# Side-chain swaps in a nanobody against a bacterial DUF4160 protein

The surface this nanobody covers runs from a strand of the target, through a loop with an exposed phenylalanine, to the start of a helix. The target is a bacterial DUF4160 domain-containing protein, and the sequence used may be just one domain of it.

Target: MPRISMFFGIVVYMYYDDHKPPHFHASYEGLEAMFDFEGNLIKGFMLIRAQKLIKEWCSLHKKELKENWESARESKPLNWVEPLR

Starting nanobody (VHH): EVQLQESGGGLVQAGGSLRLSCAASGSTSSIKNTGWYRQAPGKQREVVAVILDNGRTDYVDSVKGRFTISRDNAKNTVYLQMNSLKPEDTAVYYCNVHLRRPGLANEWGKGTLVTVSS

A model of the two together, with the target as the first chain:
């Protein structure tokens, strides 16, 4: 599973064989959740601080997230997305 | 499986209080973590408060000091006590449970409307 970013202890990754709707996974402090590209939690559980940071990050990188999703569907390499600062 | 029923919503004047309940039934021993979320008209759903299986709680900044999440395990019910309500708290409130199952399983309630008038 390729990591596509990492910031503030949050690891973001995207699977090649994942189902719709478009989403990514994040892990933080042993917790895992799935998010849409607006940063909304879809499944799993995540602490509120991490949810806030993920939503902020998504607002800056929605285009790169969509491009990685399309690349994953085509079995192409995924690109690193600039971490939240 | 797990079914959730929210209650306690309604119309209240600014400065007032409401207590929301999220009653769980079915396989309630599978519930690990519980959260309250809200969605205002035209806005994205946002997390409001969470309570973990170990009892730890957390809140979004805009409700700290006004809202309290609590759990009564004997009743399989999680509460959200909402004090000092503001018009900006107007939303449909949903409870969400994170289950002890593989695959990141969750159940959502149907929601309860809270309207805060000025």
């Amino acid at each position: 599973m390729p990591r596509i970013s990492m910031f503030f202890g949050i690891v973001v990754y995207m699977y090649y064989d994942d189902h719709k709707p478009p989403h990514f996974h994040a892990s933080y402090e042993g917790l895992e959740a799935m998010f849409d590209f607006e940063g909304n939690l879809i499944k799993g559980f995540m602490l509120i601080r991490a949810q806030k940071l993920i939503k902020e990050w998504c607002s800056l990188h929605k285009k790169e997230l969509k491009e990685n999703w399309e690349s994953a569907r085509e079995s192409k390499p995924l690109n690193w997305v600039e971490p939240l600062r | 499986e797990v079914q959730l029923q929210e209650s306690g919503g309604g119309l209240v004047q600014a400065g007032g209080s409401l207590r929301l309940s999220c009653a769980a039934s079915g396989s309630t021993s599978s519930i690990k973590n519980t959260g309250w979320y809200r969605q205002a008209p035209g806005k994205q759903r946002e997390v409001v408060a969470v309570i973990l299986d170990n009892g730890r709680t957390d809140y979004v900044d805009s409700v700290k000091g006004r809202f309290t999440i609590s759990r009564d395990n004997a009743k399989n019910t999680v509460y959200l006590q909402m004090n000092s309500l503001k018009p900006e708290d107007t939303a449909v409130y949903y409870c969400n449970v994170h289950l002890r199952r593989p695959g990141l399983a969750n159940e959502w309630g149907k929601g309860t409307l809270v309207t805060v008038s000025s």

Structures and outcomes here all come from computation, so each change in binding is a prediction and not a measurement. Residues are numbered sequentially along each chain, not by an antibody scheme.

At the outset, the binder's CDR3 lies along the target's Glu32 to Met34 and Lys43 to Phe45. CDR1 and CDR2 also meet Phe45, while framework residues reach the target's Glu38, Ile48 and Gln51. Each round makes swaps in the binder and is compared with the template, the best design so far.

## Round 1: V50I and D58N

What happens when V50I and D58N are made together in CDR2?

The modelled interaction gets much weaker. The binder's Val50 rests against the target's Phe45 and Ile48, while Asp58 only grazes Ile48. One swap adds a carbon and the other removes a charge, but the variant has no reliable placement on the target, so neither can be singled out.

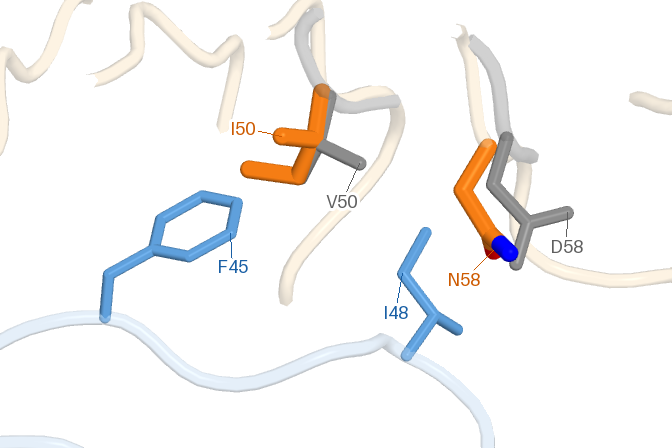
V50I and D58N laid onto the earlier pose near Phe45 and Ile48, with old side chains gray, new ones orange and target residues blue. Throughout, dashed lines are the polar contacts of just the one model drawn; the text counts only contacts that most of the models share.

## Round 2: D58G and L104F

How does the binder respond to D58G with L104F?

This pair is expected to hurt badly. In CDR3, Leu104 nestles among the target's Glu32, Ala33, Met34, Lys43 and Gly44, and its backbone hydrogen-bonds to that of Gly44. A rigid ring may fit poorly there, and glycine may loosen CDR2. With no dependable pose, both ideas remain guesses.

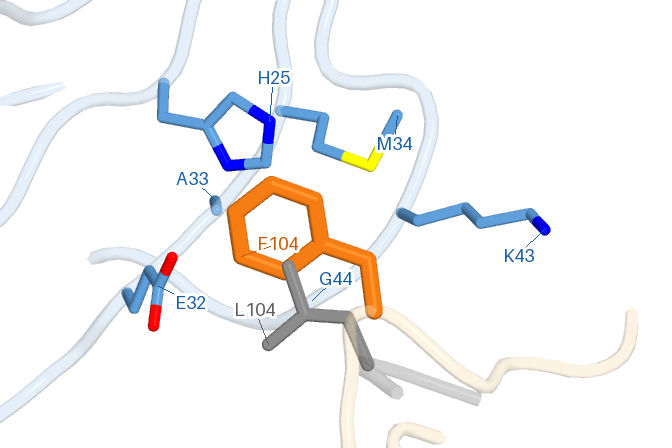
L104F overlaid on the earlier pose, among the target's His25, Glu32, Ala33, Met34, Lys43 and Gly44.

## Round 3: L52I and L104F

What if L104F is paired with L52I?

Predicted binding weakens. The binder's Leu52 leans on the target's Phe45, and isoleucine moves its branch closer to the backbone. The docking is again uncertain. Phe104 is common to this setback and the previous one, which casts suspicion on it without isolating it.

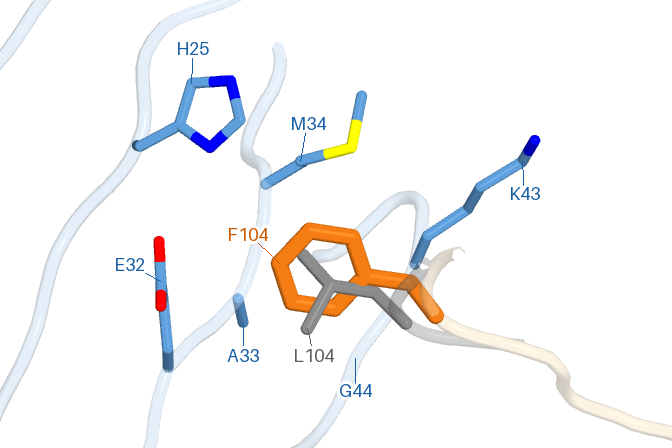
L104F beside the target's His25, Glu32, Ala33, Met34, Lys43 and Gly44.

## Round 4: D58Y and Y59M

What comes of changing two neighbors, with D58Y and Y59M?

The modelled interaction becomes far weaker. The binder's Asp58 and Tyr59 both just brush the target's Ile48. The swaps effectively shift an aromatic ring one place along the chain, and no convincing complex results. Such light contacts do little to explain so large a loss.

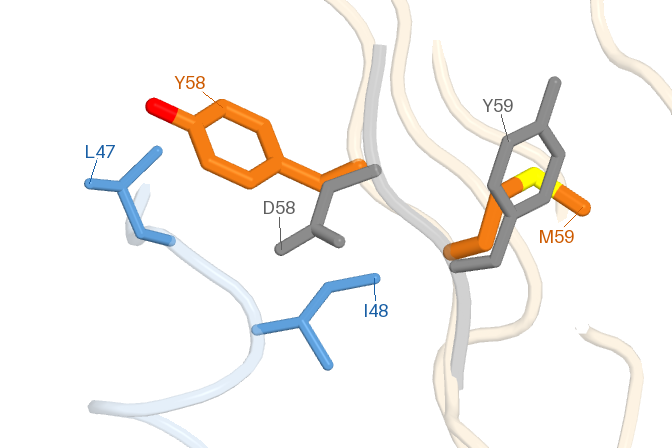
D58Y and Y59M superimposed on the earlier pose, near the target's Leu47 and Ile48.

## Round 5: L52G

What does removing a side chain with L52G do?

Predicted binding is about the same, and the template is unchanged. Leu52 touches the target's Phe45, whereas glycine keeps no consistent contact. That touch therefore seems to contribute little, perhaps because the binder's Asn33, Val50 and His98 also surround the ring.

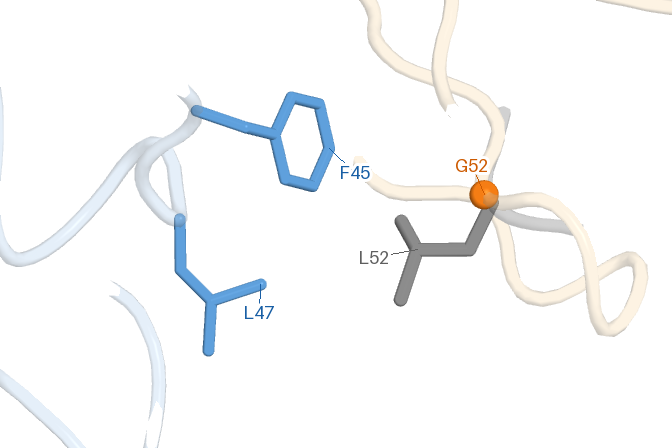
L52G next to the target's Phe45 and Leu47.

## Round 6: D58Y

How does D58Y fare alone?

It is expected to hurt severely. A small acid at the edge of the target's Ile48 becomes a bulky aromatic, and the binder no longer settles into a credible pose. This swap could thus account for round 4 by itself. The ring may be hard to accommodate at this spot.

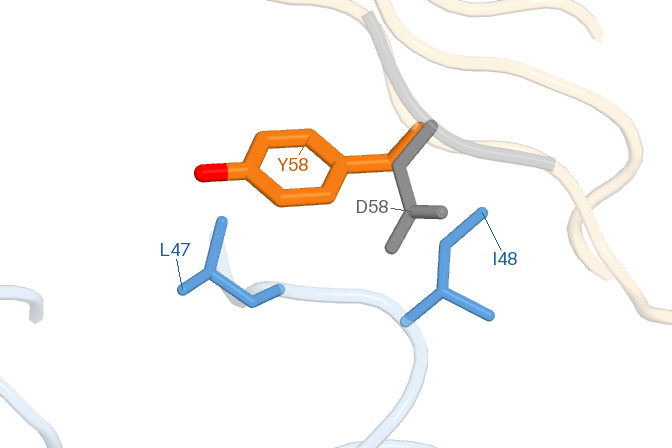
D58Y placed on the earlier pose, with the target's Leu47 and Ile48.

## Round 7: Y59I and N106Q

Where do Y59I and N106Q leave the binder?

They leave the modelled interaction much weaker. Tyr59 hardly meets the target, but Asn106 in CDR3 lies against the target's Lys43 and Gly44 and hydrogen-bonds to the Gly44 backbone. Glutamine carries the same amide one carbon farther out and may overshoot. The pose is too uncertain to confirm this, and Y59I may share the blame.

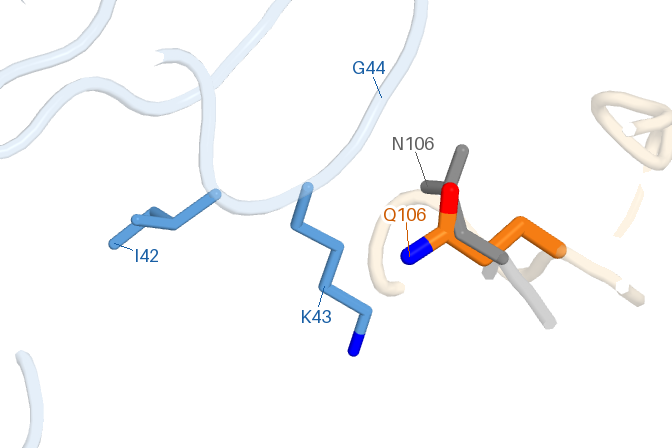
N106Q by the target's Ile42, Lys43 and Gly44.

## Round 8: H98Y

What is the effect of H98Y in CDR3?

This swap is expected to help, and the variant becomes the template. Tyrosine sits against the target's Gly44 and Phe45, just as histidine does. With the partners unchanged, the gain probably comes from fit: a larger ring can cover more of Phe45 and of the backbone that glycine leaves exposed.

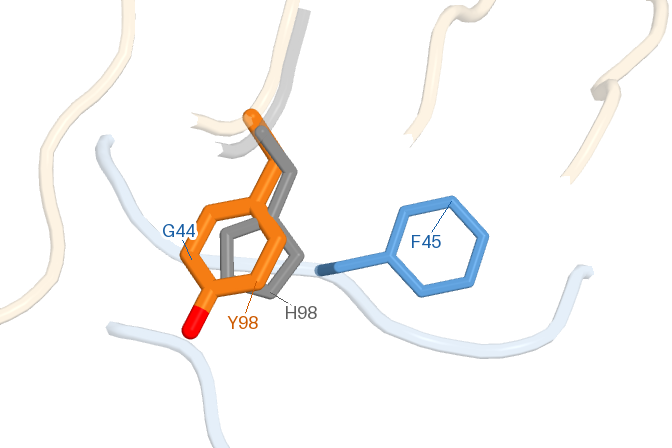
H98Y against the target's Gly44 and Phe45.

## Round 9: L52I and Y59W

How do L52I and Y59W play out on the Tyr98 template?

The modelled interaction gets weaker. Ile52 still meets the target's Phe45, and Trp59 only skims Ile48. Elsewhere, the binder's Arg56 and Asp61 gain salt bridges to the target's Glu29 and Lys52, and Asp58 hydrogen-bonds to the Ile48 backbone. The binder's Tyr37, however, loses its hydrogen bond to the target's Gln51. Exposed salt bridges often add little, and these may not repay that loss.

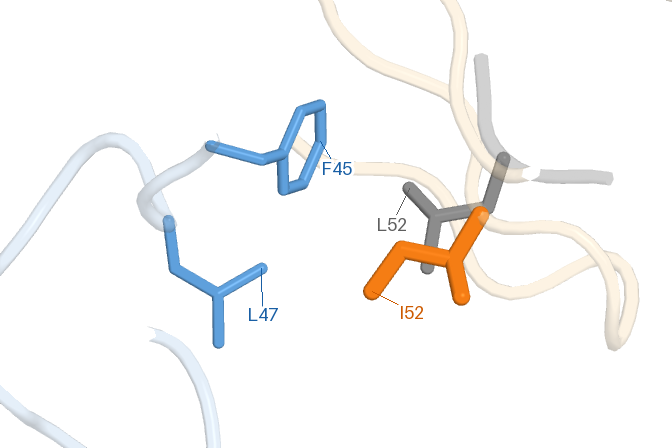
L52I alongside the target's Phe45 and Leu47.

## Round 10: D58M and L104N

What follows from D58M together with L104N?

Predicted binding falls sharply, and no trustworthy pose remains. Methionine puts a long nonpolar chain beside the target's Ile48. Asparagine puts a polar amide where Leu104 fits between the target's strand and loop, around Met34 and Lys43. Losing that hydrophobic packing is a plausible cause, though the two swaps cannot be separated.

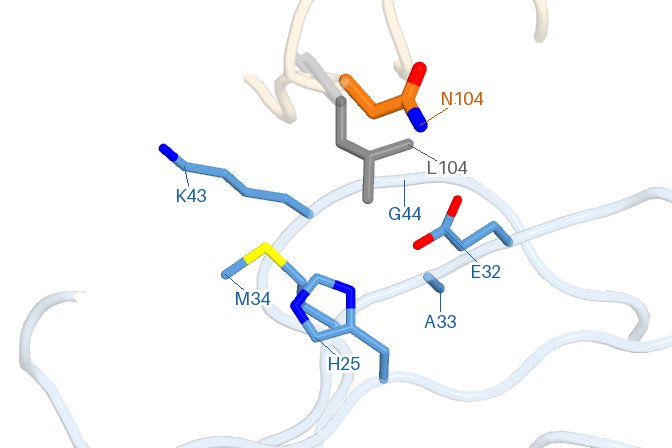
L104N laid over the earlier pose, near the target's His25, Glu32, Ala33, Met34, Lys43 and Gly44.

## Round 11: N33D and D58N

What if an amide and an acid trade places, through N33D and D58N?

The exchange is expected to do considerable harm. Asn33 in CDR1 lies against the target's Phe45, where a negative charge could be costly to bury. Yet D58N also appears in the setback of round 1, and without a reliable pose either swap could be responsible.

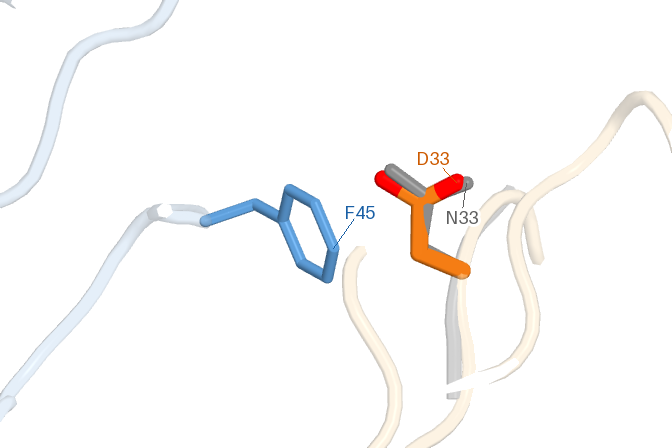
N33D overlaid on the earlier pose, beside the target's Phe45.

## Round 12: V50L and Y59K

How does the pairing of V50L and Y59K turn out?

The modelled interaction gets stronger, and both swaps join Tyr98 in the template. Leu50 keeps valine's contacts with the target's Phe45 and Ile48 and also reaches Leu47. Lys59, like the tyrosine, scarcely touches Ile48. Nearby, the binder's Asp58 gains a hydrogen bond to the Ile48 backbone, and Val60 now presses on Ile48. Fuller coverage of this hydrophobic patch is a likely explanation, but neither swap is tested alone.

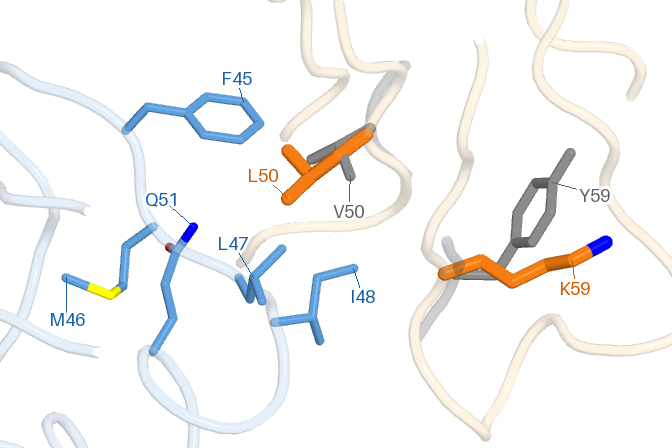
V50L and Y59K with the target's Phe45, Met46, Leu47, Ile48 and Gln51.

## Round 13: D58Y

What does D58Y do now that Leu50 and Lys59 are present?

It again makes predicted binding far weaker. Asp58 in this template touches the target's Ile48 and hydrogen-bonds to its backbone. With tyrosine, the binder adopts a different pose, in which the ring meets the target's Leu31, Phe45 and Leu47 and bonds to the Glu29 backbone. These new contacts apparently cannot make up for the arrangement they displace.

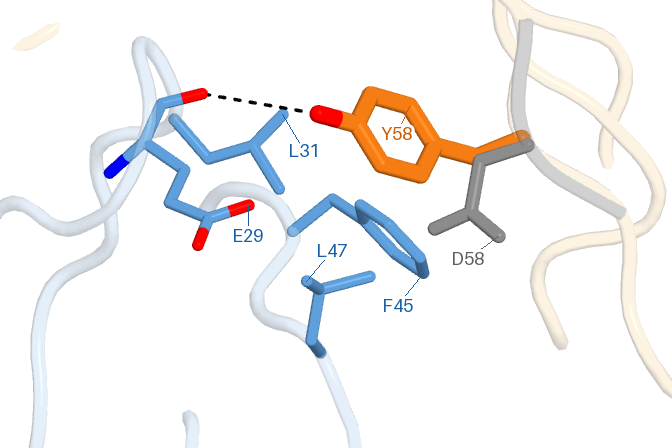
D58Y with the old binder laid onto the new pose, near the target's Glu29, Leu31, Phe45 and Leu47.

## Round 14: T34M

What difference does T34M make in CDR1?

The modelled interaction is essentially unchanged, so the template keeps Thr34. Threonine and methionine each make only a glancing contact with the target's Phe45. The extra length seems to find nothing more to grip.

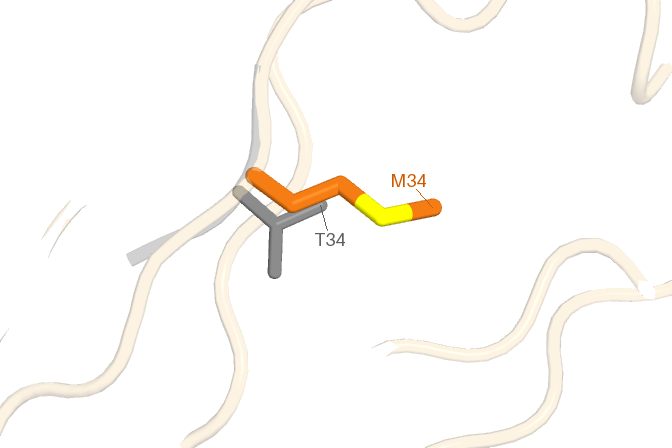
T34M, with no target residue close enough to be drawn.

## Round 15: L50D and D58Y

What results when L50D accompanies D58Y?

The combination is expected to hurt greatly. Asp50 brings a charge against the target's Phe45 and Ile48 and loses Leu47. Tyr58 touches Leu47 and Ile48 but lacks the backbone hydrogen bond. The binder's Val60 leaves Ile48, and its Gln44 drops a hydrogen bond to the target's Lys55 while gaining contact with Glu38. An acid looks ill suited to this greasy patch, although D58Y alone already causes a large predicted loss.

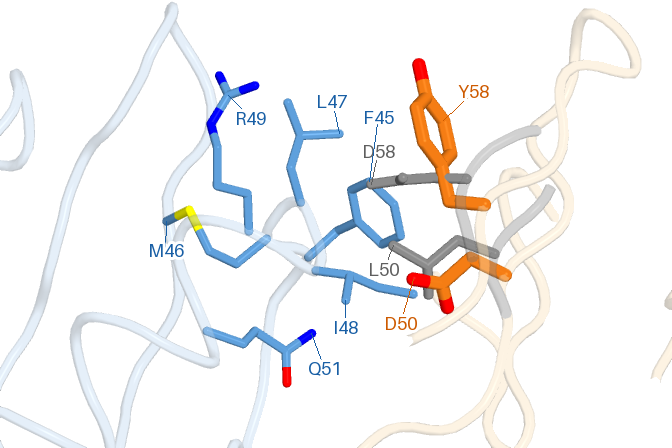
L50D and D58Y along the target's Phe45 to Arg49 and Gln51.

## Round 16: D58Q and A105V

How do D58Q and A105V affect the complex?

They strengthen the modelled interaction and are carried into the template. Gln58 keeps the hydrogen bond to the target's Ile48 backbone and extends its packing to Leu47. Position 105 makes no lasting target contact as either alanine or valine. In the framework, Trp108 gains a hydrogen bond to the target's Ile42 backbone, and Gln44 settles against Glu38. Glutamine may combine suitable reach with a polar tip, but an indirect effect of Val105 cannot be excluded.

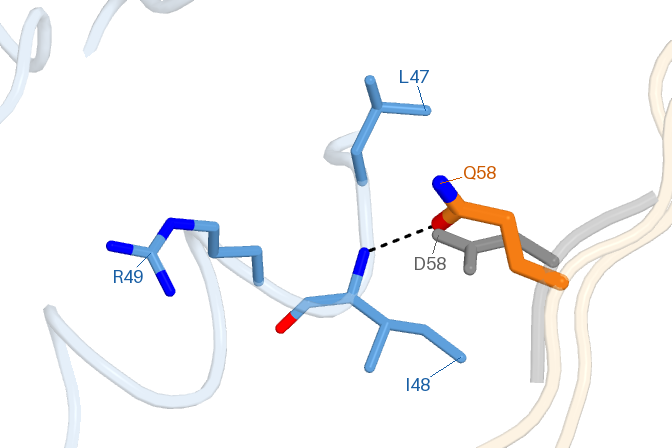
D58Q near the target's Leu47, Ile48 and Arg49.

## Round 17: L52W and Y98S

What happens around the target's Phe45 with L52W and Y98S?

Predicted binding drops steeply, and the binder finds no convincing placement. Serine removes the ring that covers the target's Gly44 and Phe45, while tryptophan adds bulk where even glycine is tolerated. The missing ring would fit the lesson of round 8, though crowding by Trp52 could also contribute.

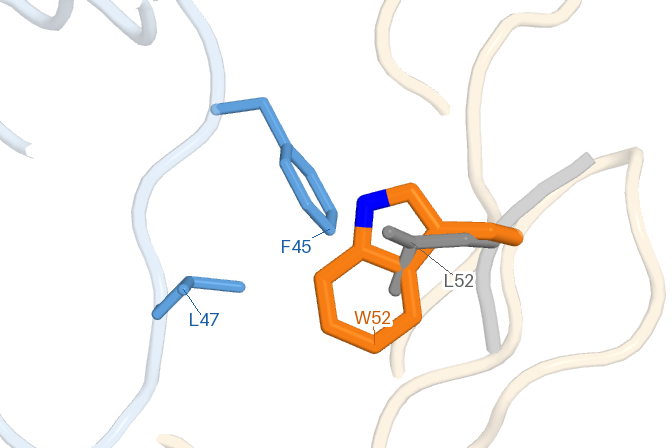
L52W superimposed on the earlier pose, by the target's Phe45 and Leu47.

## Round 18: Y98A and N106D

What is the outcome of Y98A with N106D?

The modelled interaction weakens. Ala98 still touches the target's Phe45, and Asp106 still touches Lys43, but both lose Gly44, including the hydrogen bond to its backbone. Aspartate's side chain cannot donate such a bond as asparagine's can. The binder's Arg45 also loses a backbone hydrogen bond to the target's Lys55, its Gln44 shifts its packing from Glu38 to Asn40, and its Leu52 picks up Leu47. Uncovering Gly44 is a plausible cost of both swaps.

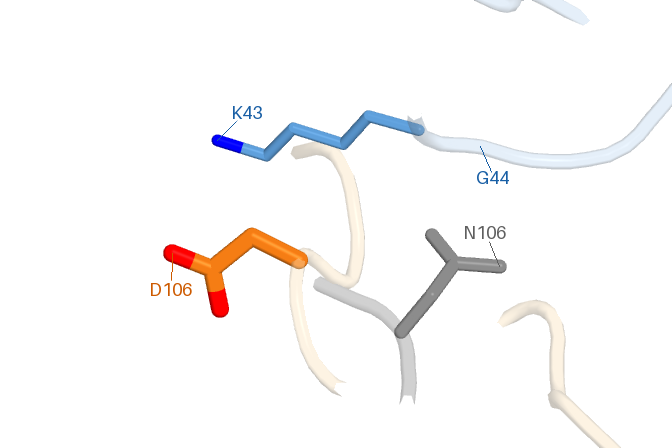
N106D beside the target's Lys43 and Gly44.

## The resulting design

The best design overall comes from round 16 and carries V50L, D58Q, Y59K, H98Y and A105V. Its predicted binding is far stronger than that of the starting nanobody, and its interface is modelled with confidence.

Final sequence: EVQLQESGGGLVQAGGSLRLSCAASGSTSSIKNTGWYRQAPGKQREVVALILDNGRTQKVDSVKGRFTISRDNAKNTVYLQMNSLKPEDTAVYYCNVYLRRPGLVNEWGKGTLVTVSS

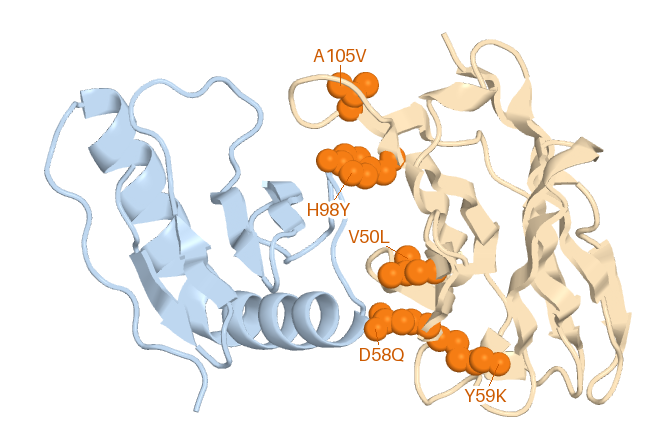
The whole final complex, with the target pale blue, the binder pale orange and side chains that differ from the start as orange spheres.

## What this target wants from a binder

The predictions favor close coverage of the target's Gly44, Phe45, Leu47 and Ile48. An aromatic tyrosine at binder position 98 has the clearest support, since it is expected to help on its own. Leucine at 50 suits the hydrophobic patch, and glutamine at 58 packs there while hydrogen-bonding to the backbone, though each arrives with a second swap.

The models also favor keeping the binder's Leu104 between strand and loop, Asn106 bonded to the target's Gly44, and neutral Asn33 beside Phe45. The framework contributes too: Val47 packs against the helix, while Tyr37, Gln44, Arg45 and Trp108 form hydrogen bonds around the edge. Positions 34 and 52 look less demanding, tolerating methionine and glycine respectively.

The clearest thing to avoid is tyrosine at 58. Evidence from paired swaps also argues against acids at 33 and 50, small residues at 98, phenylalanine or asparagine at 104, and a longer or charged side chain at 106.